The target is an SRPBCC family protein from Moritella.

Target sequence: MAFDVKIQLNKKFTVPADIDTVYKLLADVPASTSHFPDLEHLIEEAANTYRWEMKKIGLGPIQLQTIYACKYTCDAVSKTIVWEPRETANNSAQVSGKWLITETSTGCDINLLTDAVITIPLPSLAGIGLKPVVKVEFETLTNTYIKNLAKTLSKVAATA

Starting minibinder sequence: DAEDDARARALVADLHGVVAQGIDDTKRTMRRYGRSRQLEDILARLREAGRGFAARLRDPEPIDARGLIAFALYAMATIYEHRELDQRLHHNH

Predicted complex (target, then binder):
Amino acid sequence: MAFDVKIQLNKKFTVPADIDTVYKLLADVPASTSHFPDLEHLIEEAANTYRWEMKKIGLGPIQLQTIYACKYTCDAVSKTIVWEPRETANNSAQVSGKWLITETSTGCDINLLTDAVITIPLPSLAGIGLKPVVKVEFETLTNTYIKNLAKTLSKVAATA
Amino acid sequence: DAEDDARARALVADLHGVVAQGIDDTKRTMRRYGRSRQLEDILARLREAGRGFAARLRDPEPIDARGLIAFALYAMATIYEHRELDQRLHHNH
């Protein structure tokens, strides 16, 4: 009695901060993820493994909450941050992705790659109307996330 | 932004059409099996959802996608509830 929504995003943006500053923020998982809208709780369940509890959504008797966990692997040499799904209680999504950071003459180019499978506990017939809405919502949240990160990194660069 | 708003408007229009069909289907169930408090409640909820989607389409301000999934979930769950009830009424007939 459930259906999946598969989402793949490839977002790119630029910031005036140097690569060490960008890497430091993005590798600090609590600091970076605090920029994600509607994240209610981030809970460290093991070393570099974080459970995301998103704001509950719904009306009347129908309430949903997206919950998932990711293990983060950070490589300071290549300046990459990668995450892969891990099991967590009441898990309702599988999320993986990476940050790729490229230094430029004026700052950094940043690439966010996200691959998500979100499970909705409703029959697949309901999915025809809901899959596109879930995709648009996830992309809108992601756009806000990178906008907030870019604002923070621009402030840090201005004060350096 | 403009592209996000255009996609949101297309989705709301689609959802409005789905709800309109759900209203017609619920009325058909009432004609076939009679009225009940549960069917009247389903119809009322679908009409409320339809009015909400229609209002969003008429509003010249960009549609805020953050609330859209909650409203879509409510509407689709109500349509599913009607399908379950219709199926039970047919089985028991």

All structures and outcomes here are computed, from predicted complexes assessed at their binding interface, rather than measured.

Q: What does D4→Q do in the binder's first helix?

A: The modelled interface stays about level. D4 only grazes target T140 and N143, whereas glutamine hydrogen-bonds to T140 and the backbone of V136. These bonds bring no clear benefit, so the starting sequence remains the working design.

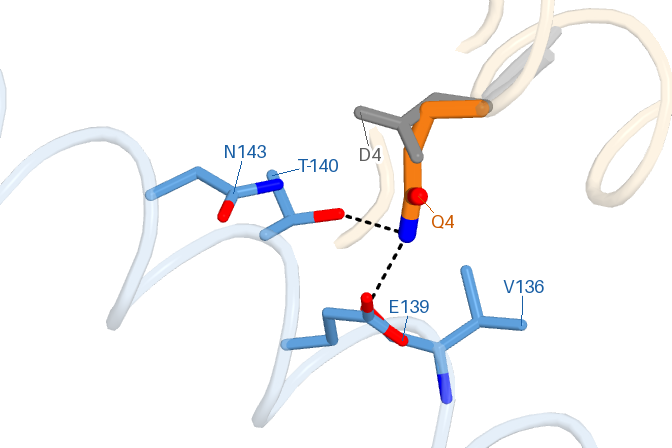
Binder change D4→Q, with the old side chain gray, the new one orange, and target V136, E139, T140 and N143 blue. Throughout, dashed lines are the polar contacts of just the one model drawn; some don't hold up in repeat predictions, and the text doesn't count them.

Q: What about D4→H at the same position?

A: Again there is little difference. Histidine lies against target V136 and E139 and hydrogen-bonds to T140. Binder L15 and M76 lose contact with target G129 and A126 respectively, which may offset the gain.

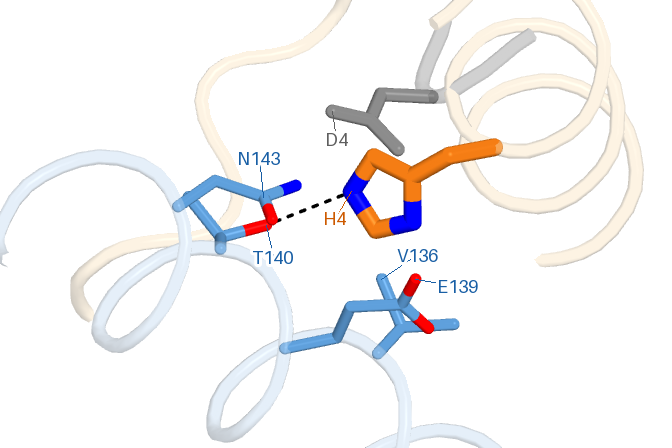
D4→H beside target V136, E139, T140 and N143.

Q: How does I69→H fare in the binder's third helix?

A: The modelled interface improves greatly, and H69 enters the working design. Histidine keeps isoleucine's contacts with target I57, V133, V134 and E137 and adds a hydrogen bond to E137. Binder R66 also reaches target L141, and binder A77 meets target L122. A flat ring may fit this largely nonpolar site better than a branched chain, so the bond need not be the cause.

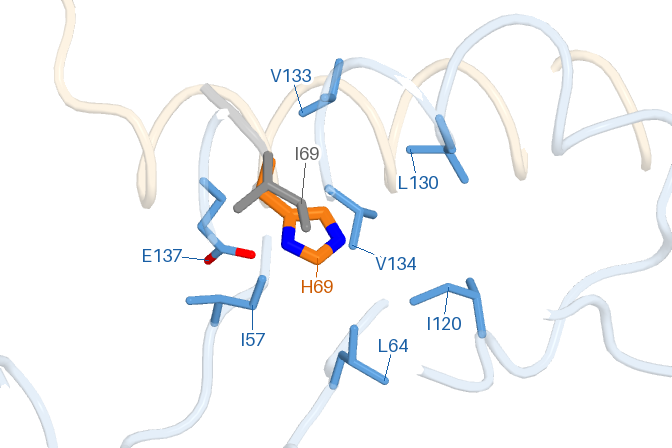
I69→H among target I57, V133, V134 and E137.

Q: What follows from R83→H, farther along that helix?

A: The modelled interface deteriorates sharply, so R83 stays. Both side chains touch target L125. Elsewhere, binder R7 loses its packing against target V136, as does binder L73 against target L122, but the contacts do not readily explain so large a drop.

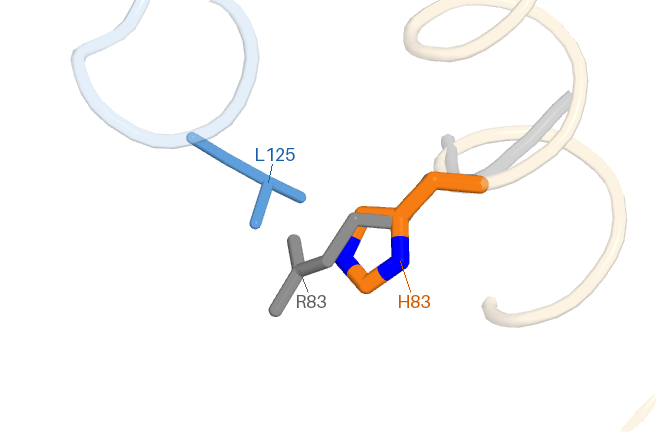
R83→H next to target L125.

Q: Back in the first helix, what is the effect of D4→L?

A: This trial improves the modelled interface, and L4 is carried forward. The working design's D4 hydrogen-bonds to target N143, while leucine rests against E139 and T140. Since glutamine and histidine make no headway, nonpolar contact with the carbon atoms of those target side chains may matter more than hydrogen bonding.

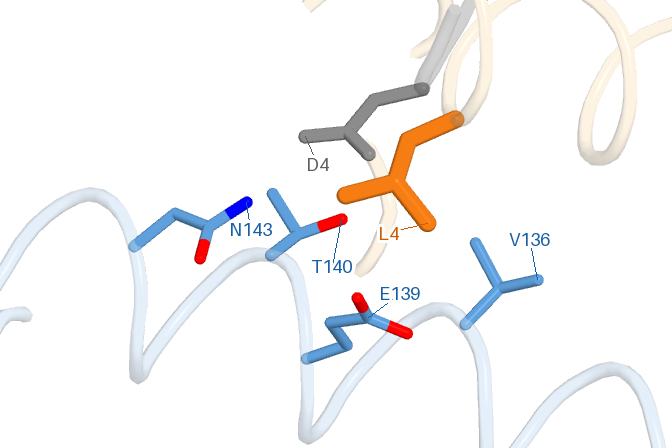
D4→L with target V136, E139, T140 and N143.

Q: What happens with A65→K/Y80→W, both in the third helix?

A: The modelled interface deteriorates severely, and neither change is kept. Lysine retains alanine's contact with target T140 but trades E137 for V136, while tryptophan keeps target P123 and adds A126. The binder's backbone gains hydrogen bonds to target E137, yet binder L4 leaves target T140 and binder R66 lets go of target K55 and I57. The added bulk may shift the helix, though neither change can be blamed alone.

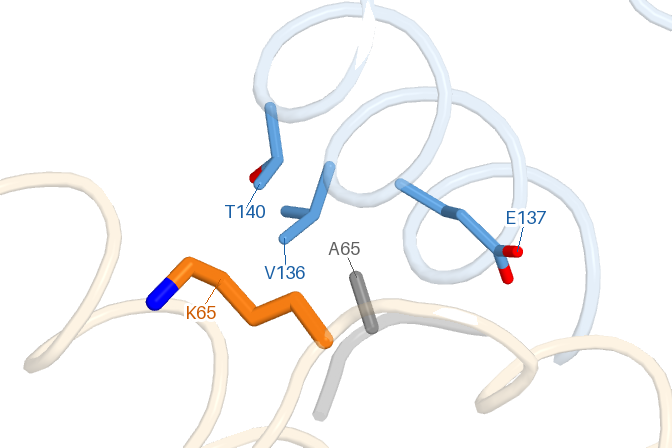
A65→K near target V136, E137 and T140.

Q: And F71→L/Y80→V, on the same helix?

A: The modelled interface improves, and both changes join the working design. Like the aromatics they replace, leucine touches target L59 and valine touches target P123. Binder L15 and M76 now reach target G129, although binder L73 loses target L122. Smaller side chains may let the binder settle closer, but the credit belongs to the pair.

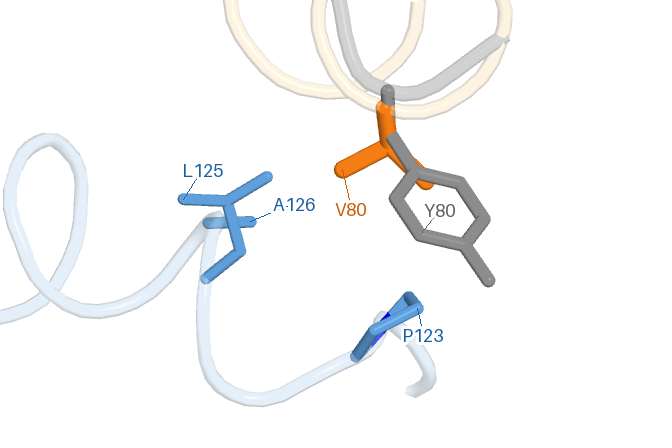
Y80→V beside target P123, L125 and A126.

Q: What comes of L11→F/A70→H, spanning the first and third helices?

A: A large deterioration of the modelled interface rules the pair out. Phenylalanine keeps leucine's contacts with target P132 and V136 but loses V133. Where alanine meets only target G58, histidine spreads over I57, G58 and L59 and hydrogen-bonds to the G58 backbone. Binder R66 rearranges and stops packing against target E137, and binder L4 loses target T140. Crowding at either changed position is a possible cause.

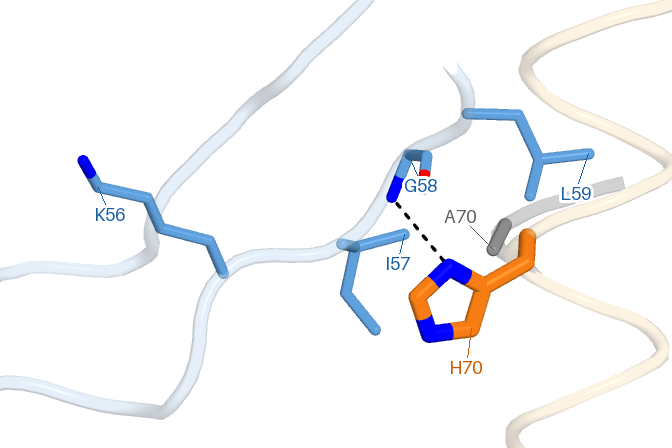
A70→H against target K56, I57, G58 and L59.

Q: How does the third helix respond to L68→F/A70→G?

A: The modelled interface holds roughly steady, and the pair is not adopted. Phenylalanine meets target V133 just as leucine does, while glycine, lacking alanine's methyl group, only brushes target G58 and its neighbours. Binder L71 loses target L59, and binder L73 exchanges target L130 for L122.

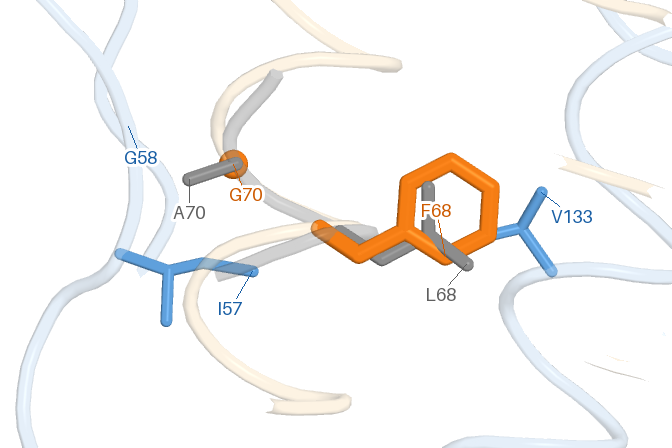
L68→F/A70→G with target I57, G58 and V133.

Q: What does the charge reversal R66→D do in the third helix?

A: It leaves the modelled interface about the same, and R66 stays. Arginine forms salt bridges with target D38 and E137, hydrogen-bonds to the K55 backbone and lies against I57 and L141. Aspartate keeps only the I57 packing and puts a negative charge near both acids. The contacts do not explain why this costs so little.

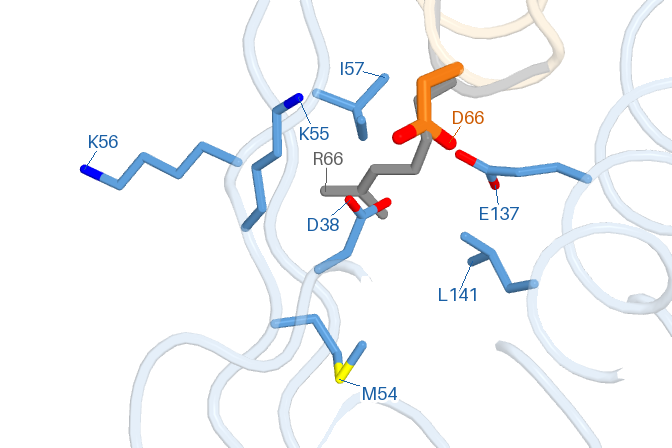
R66→D among target D38, K55, I57, E137 and L141.

Q: Where does H69→F lead?

A: The result is essentially a tie, so H69 remains. Phenylalanine gives up the hydrogen bond to target E137 but keeps histidine's packing partners and adds L64 and L130. Binder R66 moves near the like-charged target K55. Extra nonpolar contact may make up for the bond, or the ring itself may be what counts.

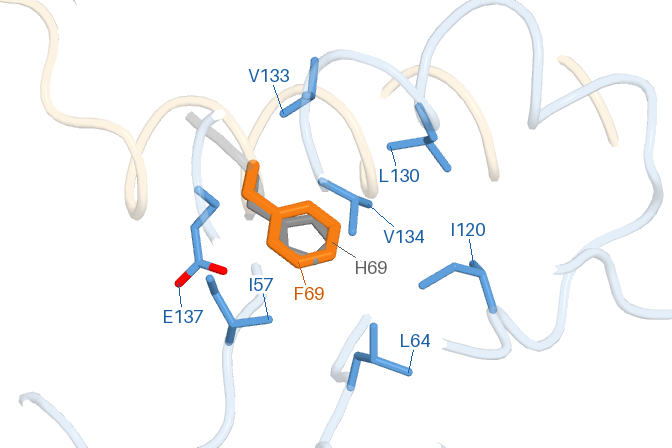
H69→F among target I57, L64, L130, V133, V134 and E137.

Q: What is the result of L4→V/L73→K, in the first and third helices?

A: The modelled interface deteriorates, and both leucines are retained. Valine still touches target E139 but not T140. Lysine keeps target I62 and hydrogen-bonds to the Q63 backbone, while abandoning L64 and L130. Binder H69 also loses target I57 and V133. A charge probably suits this hydrophobic patch poorly, though the shorter valine may contribute.

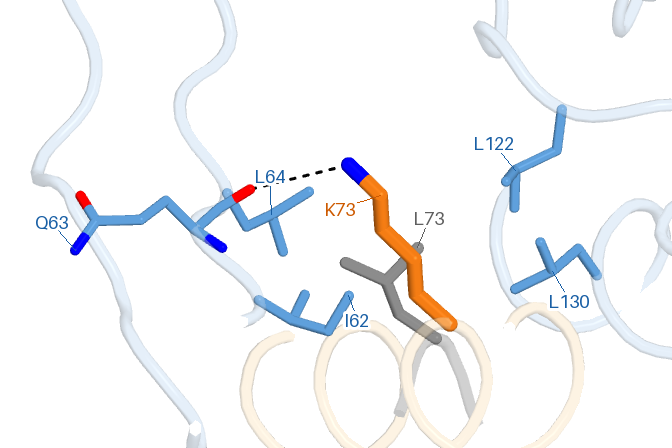
L73→K near target I62, Q63, L64, L122 and L130.

Q: How does R66→K compare with the working design?

A: The two are about even, and arginine is kept. Lysine preserves the salt bridge to target D38 and the contact with I57, but lacks the bridge to E137 and sits near the positive K55. Together with the aspartate trial, this suggests that charge at binder position 66 is not decisive.

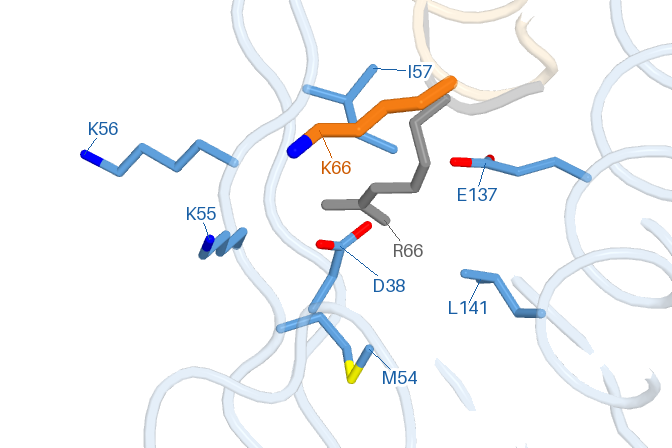
R66→K with target D38, K55, I57 and E137.

Q: What about the neighbouring change A65→S?

A: The modelled interface is effectively unchanged, and A65 stays. Both small side chains sit against target E137 and T140, and serine's hydroxyl makes no new hydrogen bond to the target.

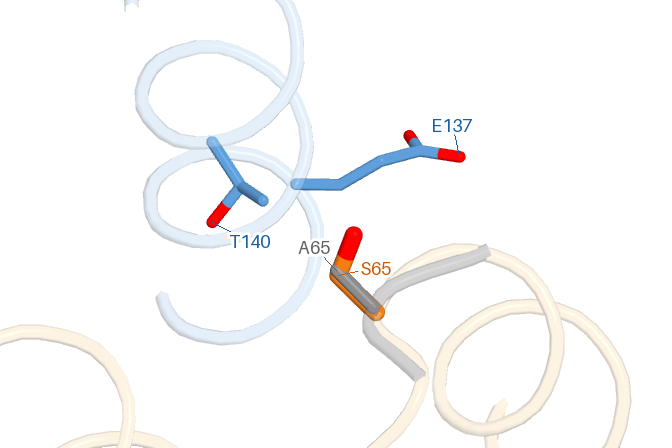
A65→S beside target E137 and T140.

Q: What does H69→Y bring?

A: There is no clear movement either way, so histidine remains. Tyrosine covers the same target residues plus L130, without the hydrogen bond to E137, and binder R66 shifts as it does with phenylalanine. Three different rings now perform alike, which points to aromatic shape as the useful feature.

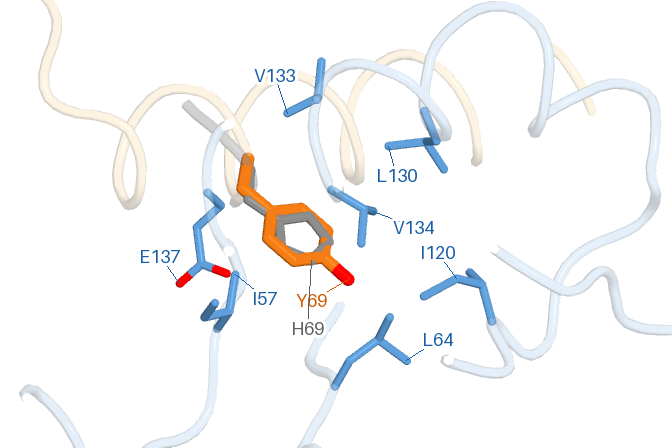
H69→Y among target I57, L130, V133, V134 and E137.

Q: How does R7→K/R66→K turn out, across the first and third helices?

A: The modelled interface is much as before, and both arginines stay. Binder R7 lies against target V136 and forms a salt bridge with E139, whereas K7 merely skims V136. Binder K66 holds target D38 and I57 but drops arginine's other partners. The lost bridges appear dispensable, perhaps because water competes for such charges.

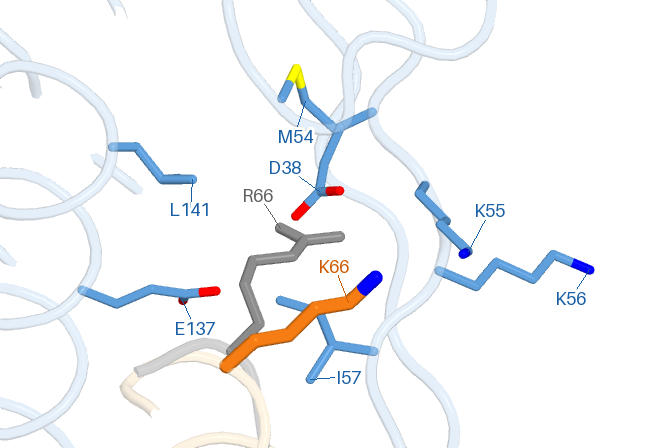
R66→K near target D38, K55, I57, E137 and L141.

Q: What happens with M76→W in the third helix?

A: This trial comes out about level, and M76 is retained. Tryptophan adds target L125 to methionine's contacts with A126, G129 and L130. Binder L15 loses target G129, and binder L73 swaps target L130 for L122, so the large ring may simply redistribute the packing.

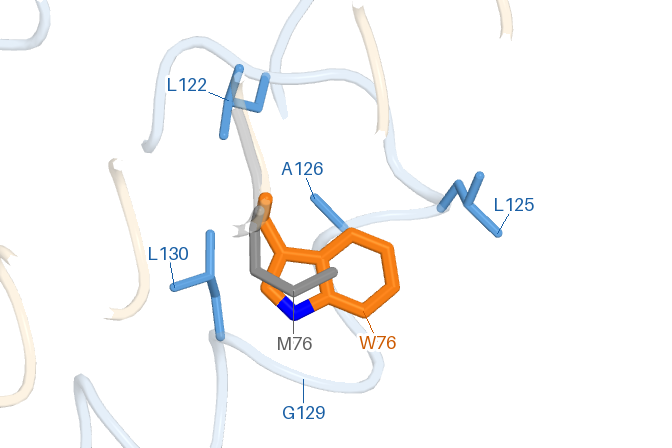
M76→W with target L122, L125, A126, G129 and L130.

Q: Which design ranks highest overall?

A: The design carrying D4→L/I69→H/F71→L/Y80→V does. Its modelled interface improves greatly on the starting one and is predicted with confidence.

Final sequence: DAELDARARALVADLHGVVAQGIDDTKRTMRRYGRSRQLEDILARLREAGRGFAARLRDPEPIDARGLHALALYAMATIVEHRELDQRLHHNH

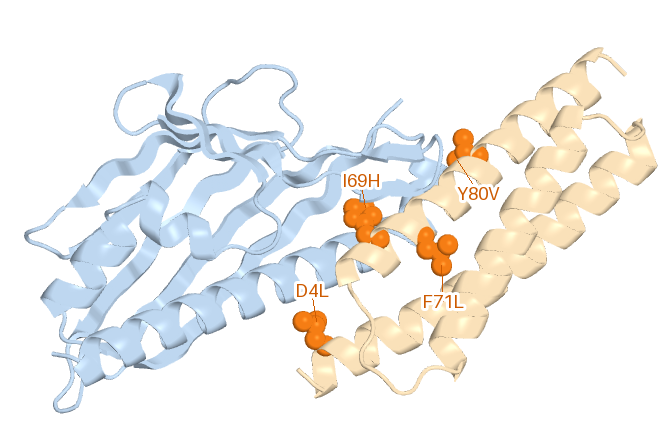
The whole final complex, with the target pale blue, the binder pale orange and the side chains that differ from the start as orange spheres.

Q: What does this target want from a binder?

A: The predictions favor a mostly nonpolar face on the binder's third helix, with a ring at position 69 against target I57, V133, V134 and E137. Histidine, phenylalanine and tyrosine all serve. Around it, binder L68 and A72 meet target V133, while binder L73 and M76 cover the patch around target I62, L64 and L130. Leucine at binder position 71 and valine at 80 are favored as a pair over the starting aromatics. On the first helix, position 4 does best with leucine, and binder L11 and L15 extend the nonpolar face.

Binder position 66 tolerates either charge, and small residues suffice at 65 and 70. The predictions argue against histidine in place of R83, against added bulk at 65 and 80 together or 11 and 70 together, and against lysine at 73 combined with valine at 4. Extra hydrogen bonds or salt bridges alone are a poor guide to predicted binding at this site.